Substitutions in a minibinder against a pyridoxamine 5'-phosphate oxidase family protein

The target is a pyridoxamine 5'-phosphate oxidase family protein from Actinomycetes, or possibly one domain of it.

Target sequence: MTIDSAGMQALSRGQCLRLLSSMPIGRVVFTDRALPAVQPVRFLMDGEHIVIRTVAGSKLAAATRDAIVAFEVDDFDPQMSSGWSVTAIGRARGVHDAGEIAHLSTLALIGGGDHFVVIGTEEISGRLV

Starting binder sequence: MSERIRKLLEEFNKEIGERFKREYPNAPEEVREQAVEAGKNYARRIQRFLEKNPDLTEEQAQQLKTVSKAVFFYPVRWFLAGYRAREAAKQ

Backbone model:
Amino acid sequence: MTIDSAGMQALSRGQCLRLLSSMPIGRVVFTDRALPAVQPVRFLMDGEHIVIRTVAGSKLAAATRDAIVAFEVDDFDPQMSSGWSVTAIGRARGVHDAGEIAHLSTLALIGGGDHFVVIGTEEISGRLV
Amino acid sequence: MSERIRKLLEEFNKEIGERFKREYPNAPEEVREQAVEAGKNYARRIQRFLEKNPDLTEEQAQQLKTVSKAVFFYPVRWFLAGYRAREAAKQ
């Protein structure tokens, strides 16, 4: 099969959010001293928001304080002949409100830190092979 | 859209094109055209983000540019991996 001009079918926002909800690990792409950095994280979806835990004072915590980040999840076979990827770009913030912390603490999000970060999905796109 | 946003989009589109030419200089024209269109789809999404968020600080706009550049090659790399696999199958 050759690559032709037929476009790849883009996933809808709903399909992208469902695929995110199906995976436990994603990658935060953030800015560190004007350069891109990538960190794998455990995460869960809370509605349309990505929720992660980290250590207060960490580089990730600092880089997600009122910042624009990307988030990526994928699931491909080893030959990359089938699978999908989802990329979101959104506003990230640390969570400081006690009521919000209490809510997020009820989620089954496994992690070593007590600092929550919430990442929006203002722009989200995905591809299915 | 403000002049700052328009200039940022122009810089973003230029950098995507330059990065693709640098990393895949010998791709056949039809493969190159498809990869460029995938990059433009990312640019259109970034443009919509900026239109919805006209109040980004200068730092946030640079963060948007930085992270968008970092993630734009996932579609291109997937596309090129498929192309190389199909070329290998012809051999």

All structures and binding outcomes here are computed, and none has been checked by experiment.

1. K52Y leaves predicted affinity about level with the starting design, which remains the incumbent, the best design so far. In binder helix 2, K52 forms a salt bridge with target E123, while tyrosine finds no lasting partner. Binder W78 also loses target V129. The salt bridge appears dispensable, perhaps because binder R48 also pairs with E123.

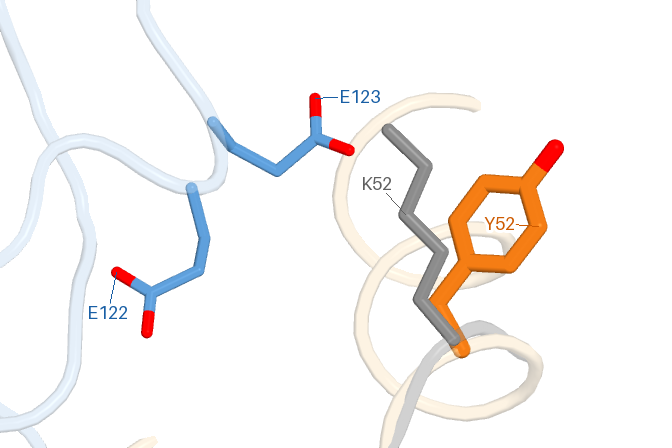
Binder K52Y beside target E122 and E123, with the old side chain gray, the new one orange and target residues blue. Dashes in these pictures mark polar contacts in a single prediction; the text goes by what most predictions agree on, which may be fewer bonds.

2. T66V is predicted to be harmless but no help, and is not kept. Threonine in binder helix 3 lies against target T31 and P36. The similarly shaped valine keeps both and adds target L35, while binder W78 gains target S85. The threonine hydroxyl seems unnecessary.

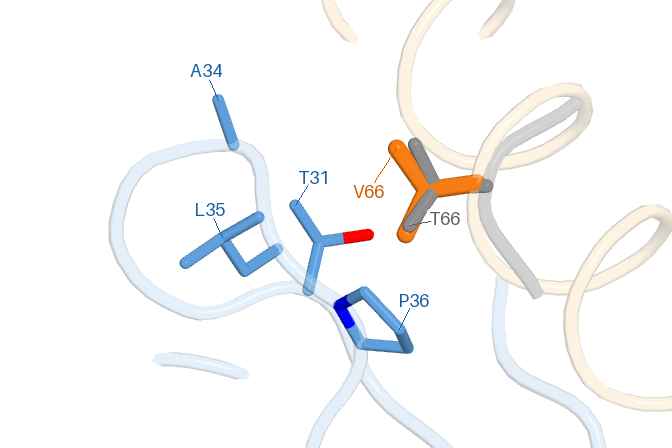
Binder T66V with target T31, A34, L35 and P36.

3. V67E is strongly disfavored by the calculation. V67, in binder helix 3, nestles among target V29, F30, V69 and A70, whereas the mutant cannot be placed reliably on the target. The likely cause is the cost of burying a carboxylate against these nonpolar strand residues.

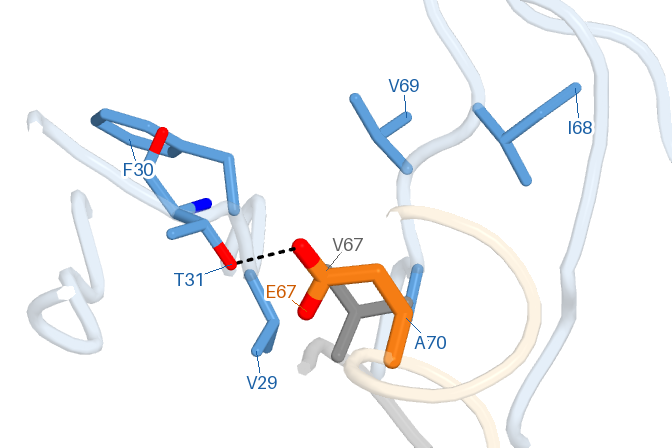
Binder V67E with target V29, F30, V69 and A70.

4. W78N makes little difference to the prediction, so the incumbent stands. The tryptophan in binder helix 3 spreads over target M8, F76, M80, R127 and V129, while asparagine reaches only M8. Broad as it is, this contact apparently contributes little.

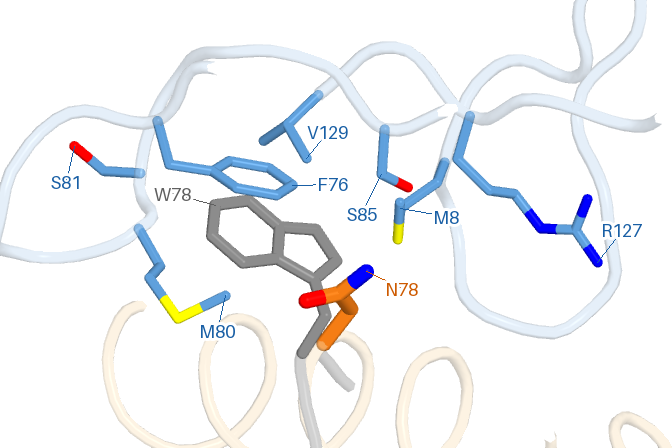
Binder W78N with target M8, F76, M80, R127 and V129.

5. F79V comes out even in the prediction and is set aside. Phenylalanine in binder helix 3 only grazes target R127, and valine rests against target A6 instead. This looks like an exchange of minor contacts.

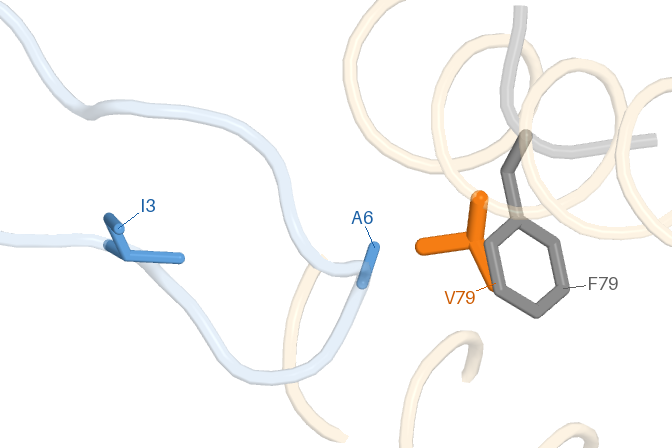
Binder F79V with target I3 and A6.

6. With Q60V, predicted affinity decreases sharply. Q60, in binder helix 3, hydrogen-bonds to the backbone of target D66 and leans on target I68. The mutant has no dependable bound arrangement. Valine is shorter and has no amide, so losing both reach and hydrogen bonding plausibly removes an anchor.

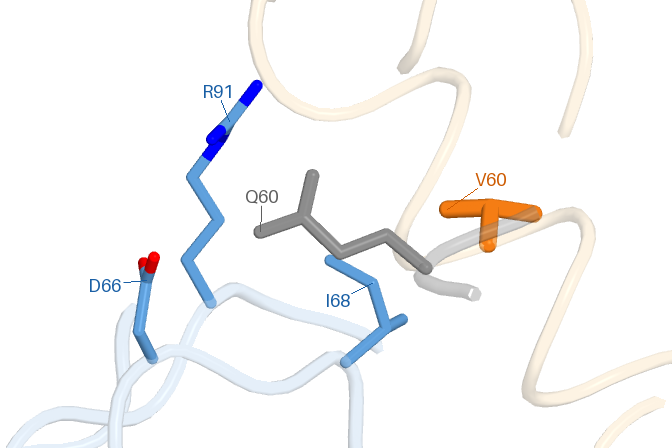
Binder Q60V, overlaid on the incumbent's pose, with target D66, I68 and R91.

7. Y83I comes out far ahead in the prediction and becomes the incumbent. Neither side chain at this site in binder helix 3 keeps a steady contact with the target, so direct contacts do not explain the gain. The effect may be indirect: binder R48 now presses against target E123, and binder Y74 gains a hydrogen bond to target D74.

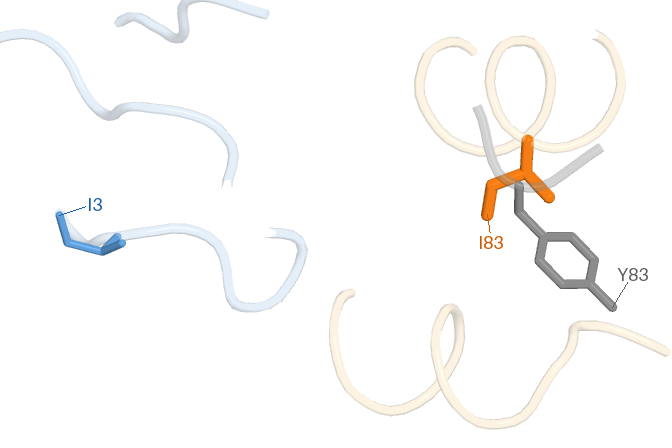
Binder Y83I with target I3.

8. L64A is predicted to be very harmful relative to the Y83I incumbent. Both leucine and alanine touch target I68 from binder helix 3. Binder R45 and Y74 gain packing against target S125 and D74, respectively. Although no contact partner is lost, a methyl group probably fills the space beside I68 too poorly.

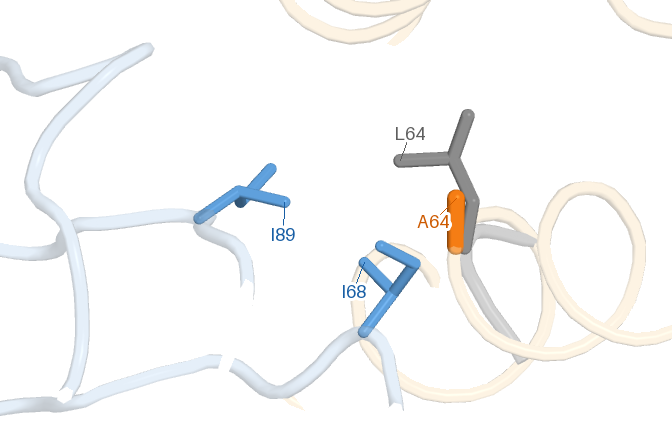
Binder L64A with target I68 and I89.

9. The calculation disfavors L56Y. Leucine reaches target I68 from the loop between binder helices 2 and 3. Tyrosine holds no stable contact, and binder N53 loses its hydrogen bond and packing with target R91. The larger ring may fit badly and unsettle the loop.

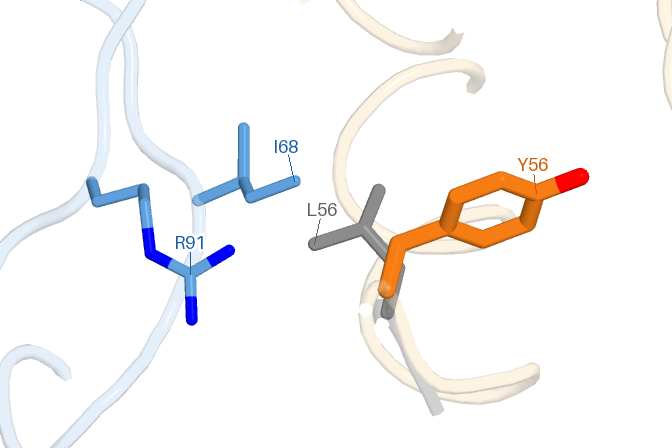
Binder L56Y with target I68 and R91.

10. N53G falls far behind in the prediction. N53, in the binder loop, hydrogen-bonds to target R91 and E122 and lies along R91, which glycine merely brushes. Binder D55 loses its salt bridge to R91, and binder L56 and R48 lose packing with target I68 and E123, respectively. New contacts from binder P54 to target R91 and binder T66 to target T31 do not compensate. Flexible glycine likely lets the loop rearrange.

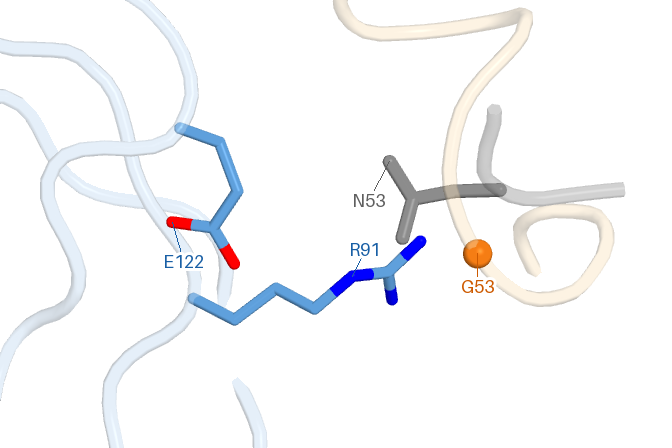
Binder N53G with target R91 and E122.

11. E30M is neutral in the calculation and is not carried forward. Glutamate in binder helix 2 scarcely reaches target A6, and methionine has no persistent partner. Binder W78 loses target R127 at no evident cost. The position seems too peripheral for its charge to matter.

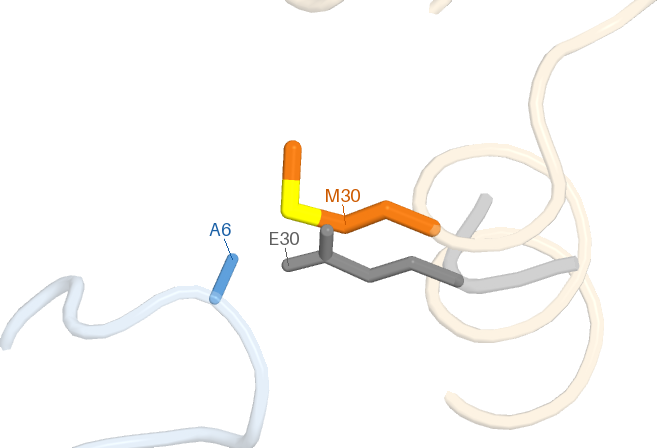
Binder E30M with target A6.

12. Predicted affinity decreases steeply with Y74L. Tyrosine in binder helix 3 rests on target E72 and hydrogen-bonds to target D74, while leucine keeps only the E72 contact. Binder W78 also loses target R127, and binder R45 gains packing with target S125. A wholly nonpolar side chain may suit this acidic patch poorly, covering carboxylates without offering them a polar partner.

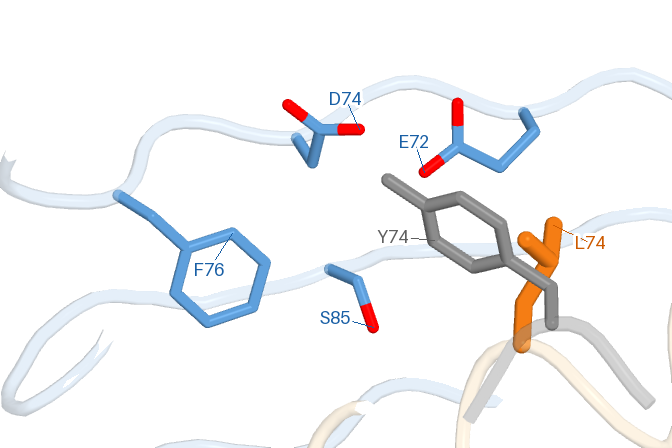
Binder Y74L with target E72, D74, F76 and S85.

13. R45M is favored by the calculation, making Y83I+R45M the incumbent. Arginine in binder helix 2 hydrogen-bonds to target S125, whereas methionine lies across target I89, E123, I124 and S125. Binder N41 takes over hydrogen bonding to S125 and binder V71 gains target V29, though binder N53 loses packing with target R91. A flexible, uncharged side chain appears to fit these strands better.

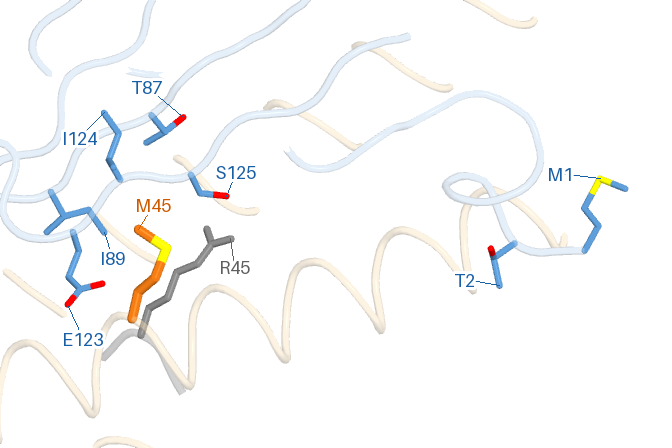
Binder R45M with target I89, E123, I124 and S125.

14. T66A leaves predicted affinity essentially unchanged, and the incumbent stays. Threonine touches target T31 and P36, while alanine only skims T31. Binder A70 loses target P36, and binder N53 regains packing with target R91. Side-chain bulk seems to matter little here.

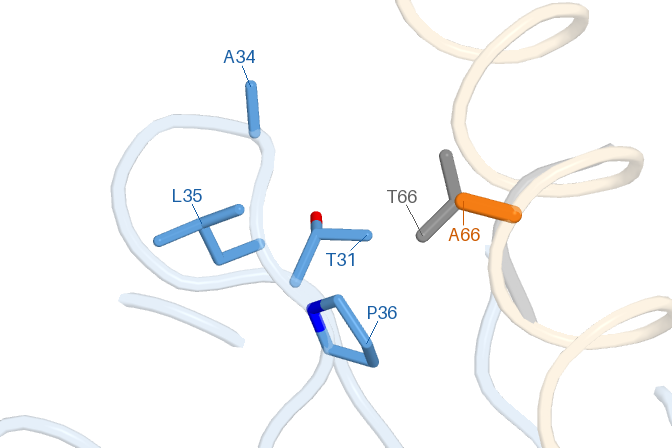
Binder T66A with target T31, A34, L35 and P36.

15. T66E ties with the incumbent in the prediction and is not adopted. Glutamate gives up threonine's packing with target T31 and P36 for a faint touch on T31, and binder A70 again loses P36. This site tolerates a charge that neighboring binder position 67 does not, probably because the side chain can face solvent.

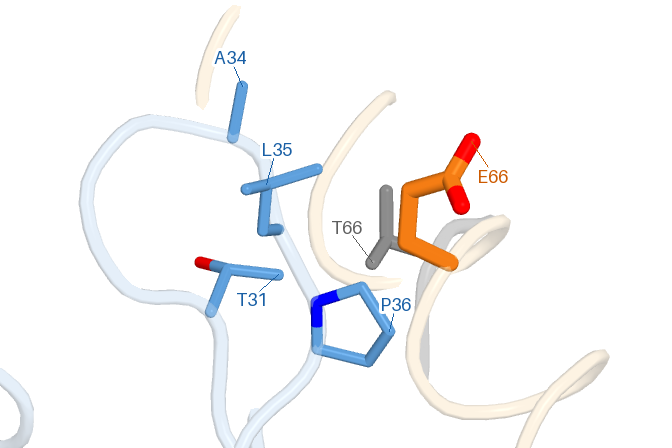
Binder T66E with target T31, A34, L35 and P36.

16. With P75D, predicted affinity increases, and Y83I+R45M+P75D becomes the incumbent. By this stage the proline in binder helix 3 has no steady contact, while aspartate forms a salt bridge with target R127. Binder F79 also settles against R127, and binder Y42 loses target I89. Charge pairing is the likely benefit, although removing a proline from a helix may help too.

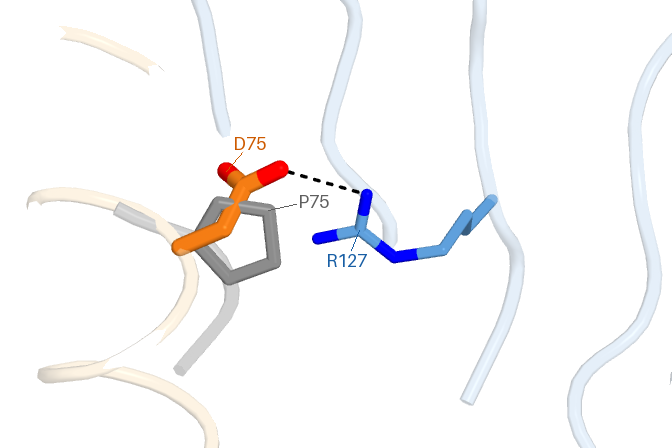
Binder P75D with target R127.

17. Y74N is predicted to be harmless, with no gain to carry forward. Asparagine hardly reaches target E72 and lacks tyrosine's hydrogen bond to target D74, so that bond is not essential in this incumbent. The contrast with Y74L suggests that polarity matters more than size, though the binder has since acquired R45M+P75D, which may cushion the loss.

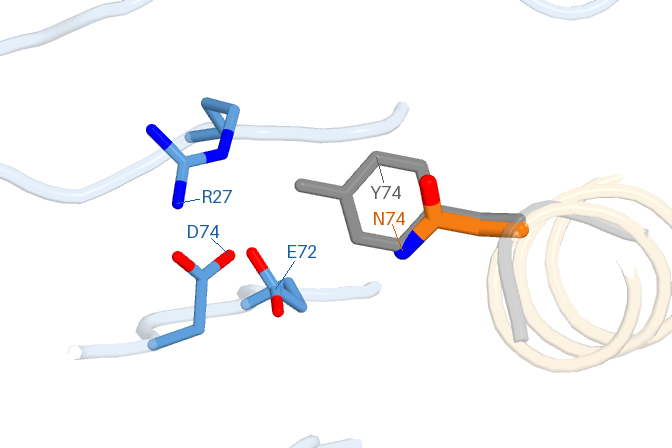
Binder Y74N with target R27, E72 and D74.

18. L64F comes out far behind in the prediction. Phenylalanine keeps leucine's contact with target I68 and adds target I89, and binder T66 and Y74 gain interactions with target T31 and E72. Along binder helix 2, however, Q34, N41 and M45 lose contacts with target M8, S125 and I124, respectively. The ring may wedge that helix away. Together with L64A, this suggests a narrow size preference.

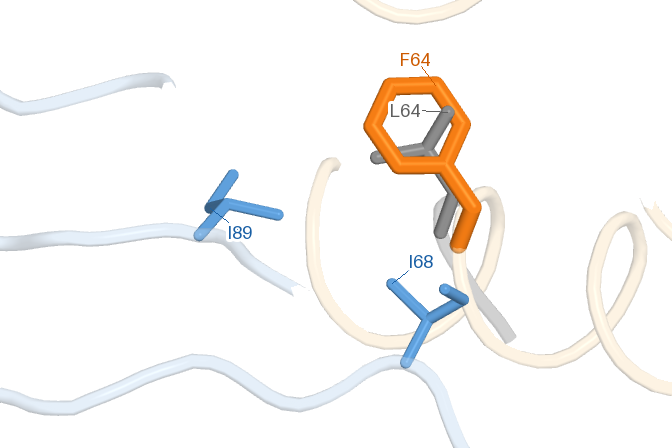
Binder L64F with target I68 and I89.

19. F49R is predicted to be harmful, so the incumbent holds. F49, in binder helix 2, covers target I68, I89, G90, E122 and E123. Arginine keeps only the glutamates, forming a salt bridge with E123, and the binder shifts. Binder Q34, E37 and N41 lose target M8, S5 and S125, while binder Q63, T66 and W78 gain contacts. The new charge pair apparently cannot replace the ring's nonpolar packing.

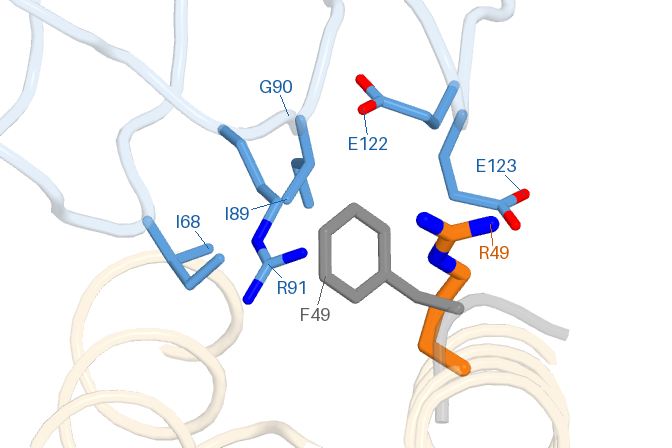
Binder F49R with target I68, I89, G90, E122 and E123.

The best design overall is Y83I+R45M+P75D, which comes out far ahead of the start in the prediction and has a confidently modelled interface.

Final binder sequence: MSERIRKLLEEFNKEIGERFKREYPNAPEEVREQAVEAGKNYARMIQRFLEKNPDLTEEQAQQLKTVSKAVFFYDVRWFLAGIRAREAAKQ

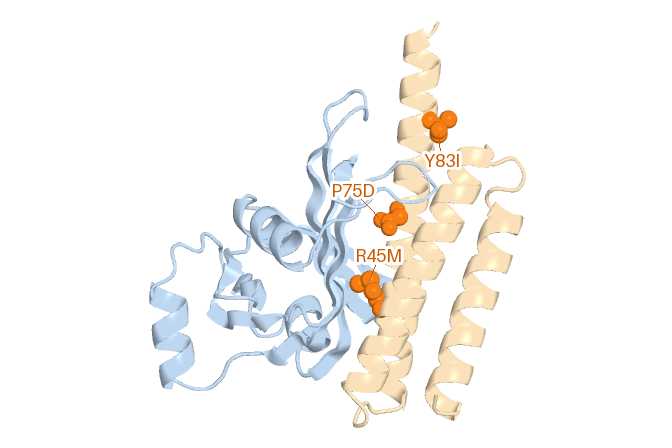
The final complex, with the target pale blue, the binder pale orange and the side chains of Y83I+R45M+P75D as orange spheres.

Against this target, the predictions favor well-fitted nonpolar side chains over the strands around target V29, I68 and I89. On the binder, that means valine at 67, leucine at 64, the aromatic ring of F49, flexible methionine at 45 and leucine at loop position 56.

Around this core they favor specific polar partners: binder Q60 for the backbone of target D66, binder N53 for target R91, and binder D75 for target R127. Binder position 74 appears to need some polarity beside target E72 and D74. Isoleucine at binder position 83 is strongly favored over tyrosine, for reasons the contacts leave unclear. The substitutions tried at binder positions 30, 52, 66, 78 and 79 change little.

The predictions argue against charge at binder positions 49 and 67, a much smaller or larger residue at 64, valine at 60, leucine at 74, and glycine at 53 or tyrosine at 56 in the loop. Extra contacts alone are a poor guide, since a side chain that gains a neighbor can cost the binder its modelled fit elsewhere.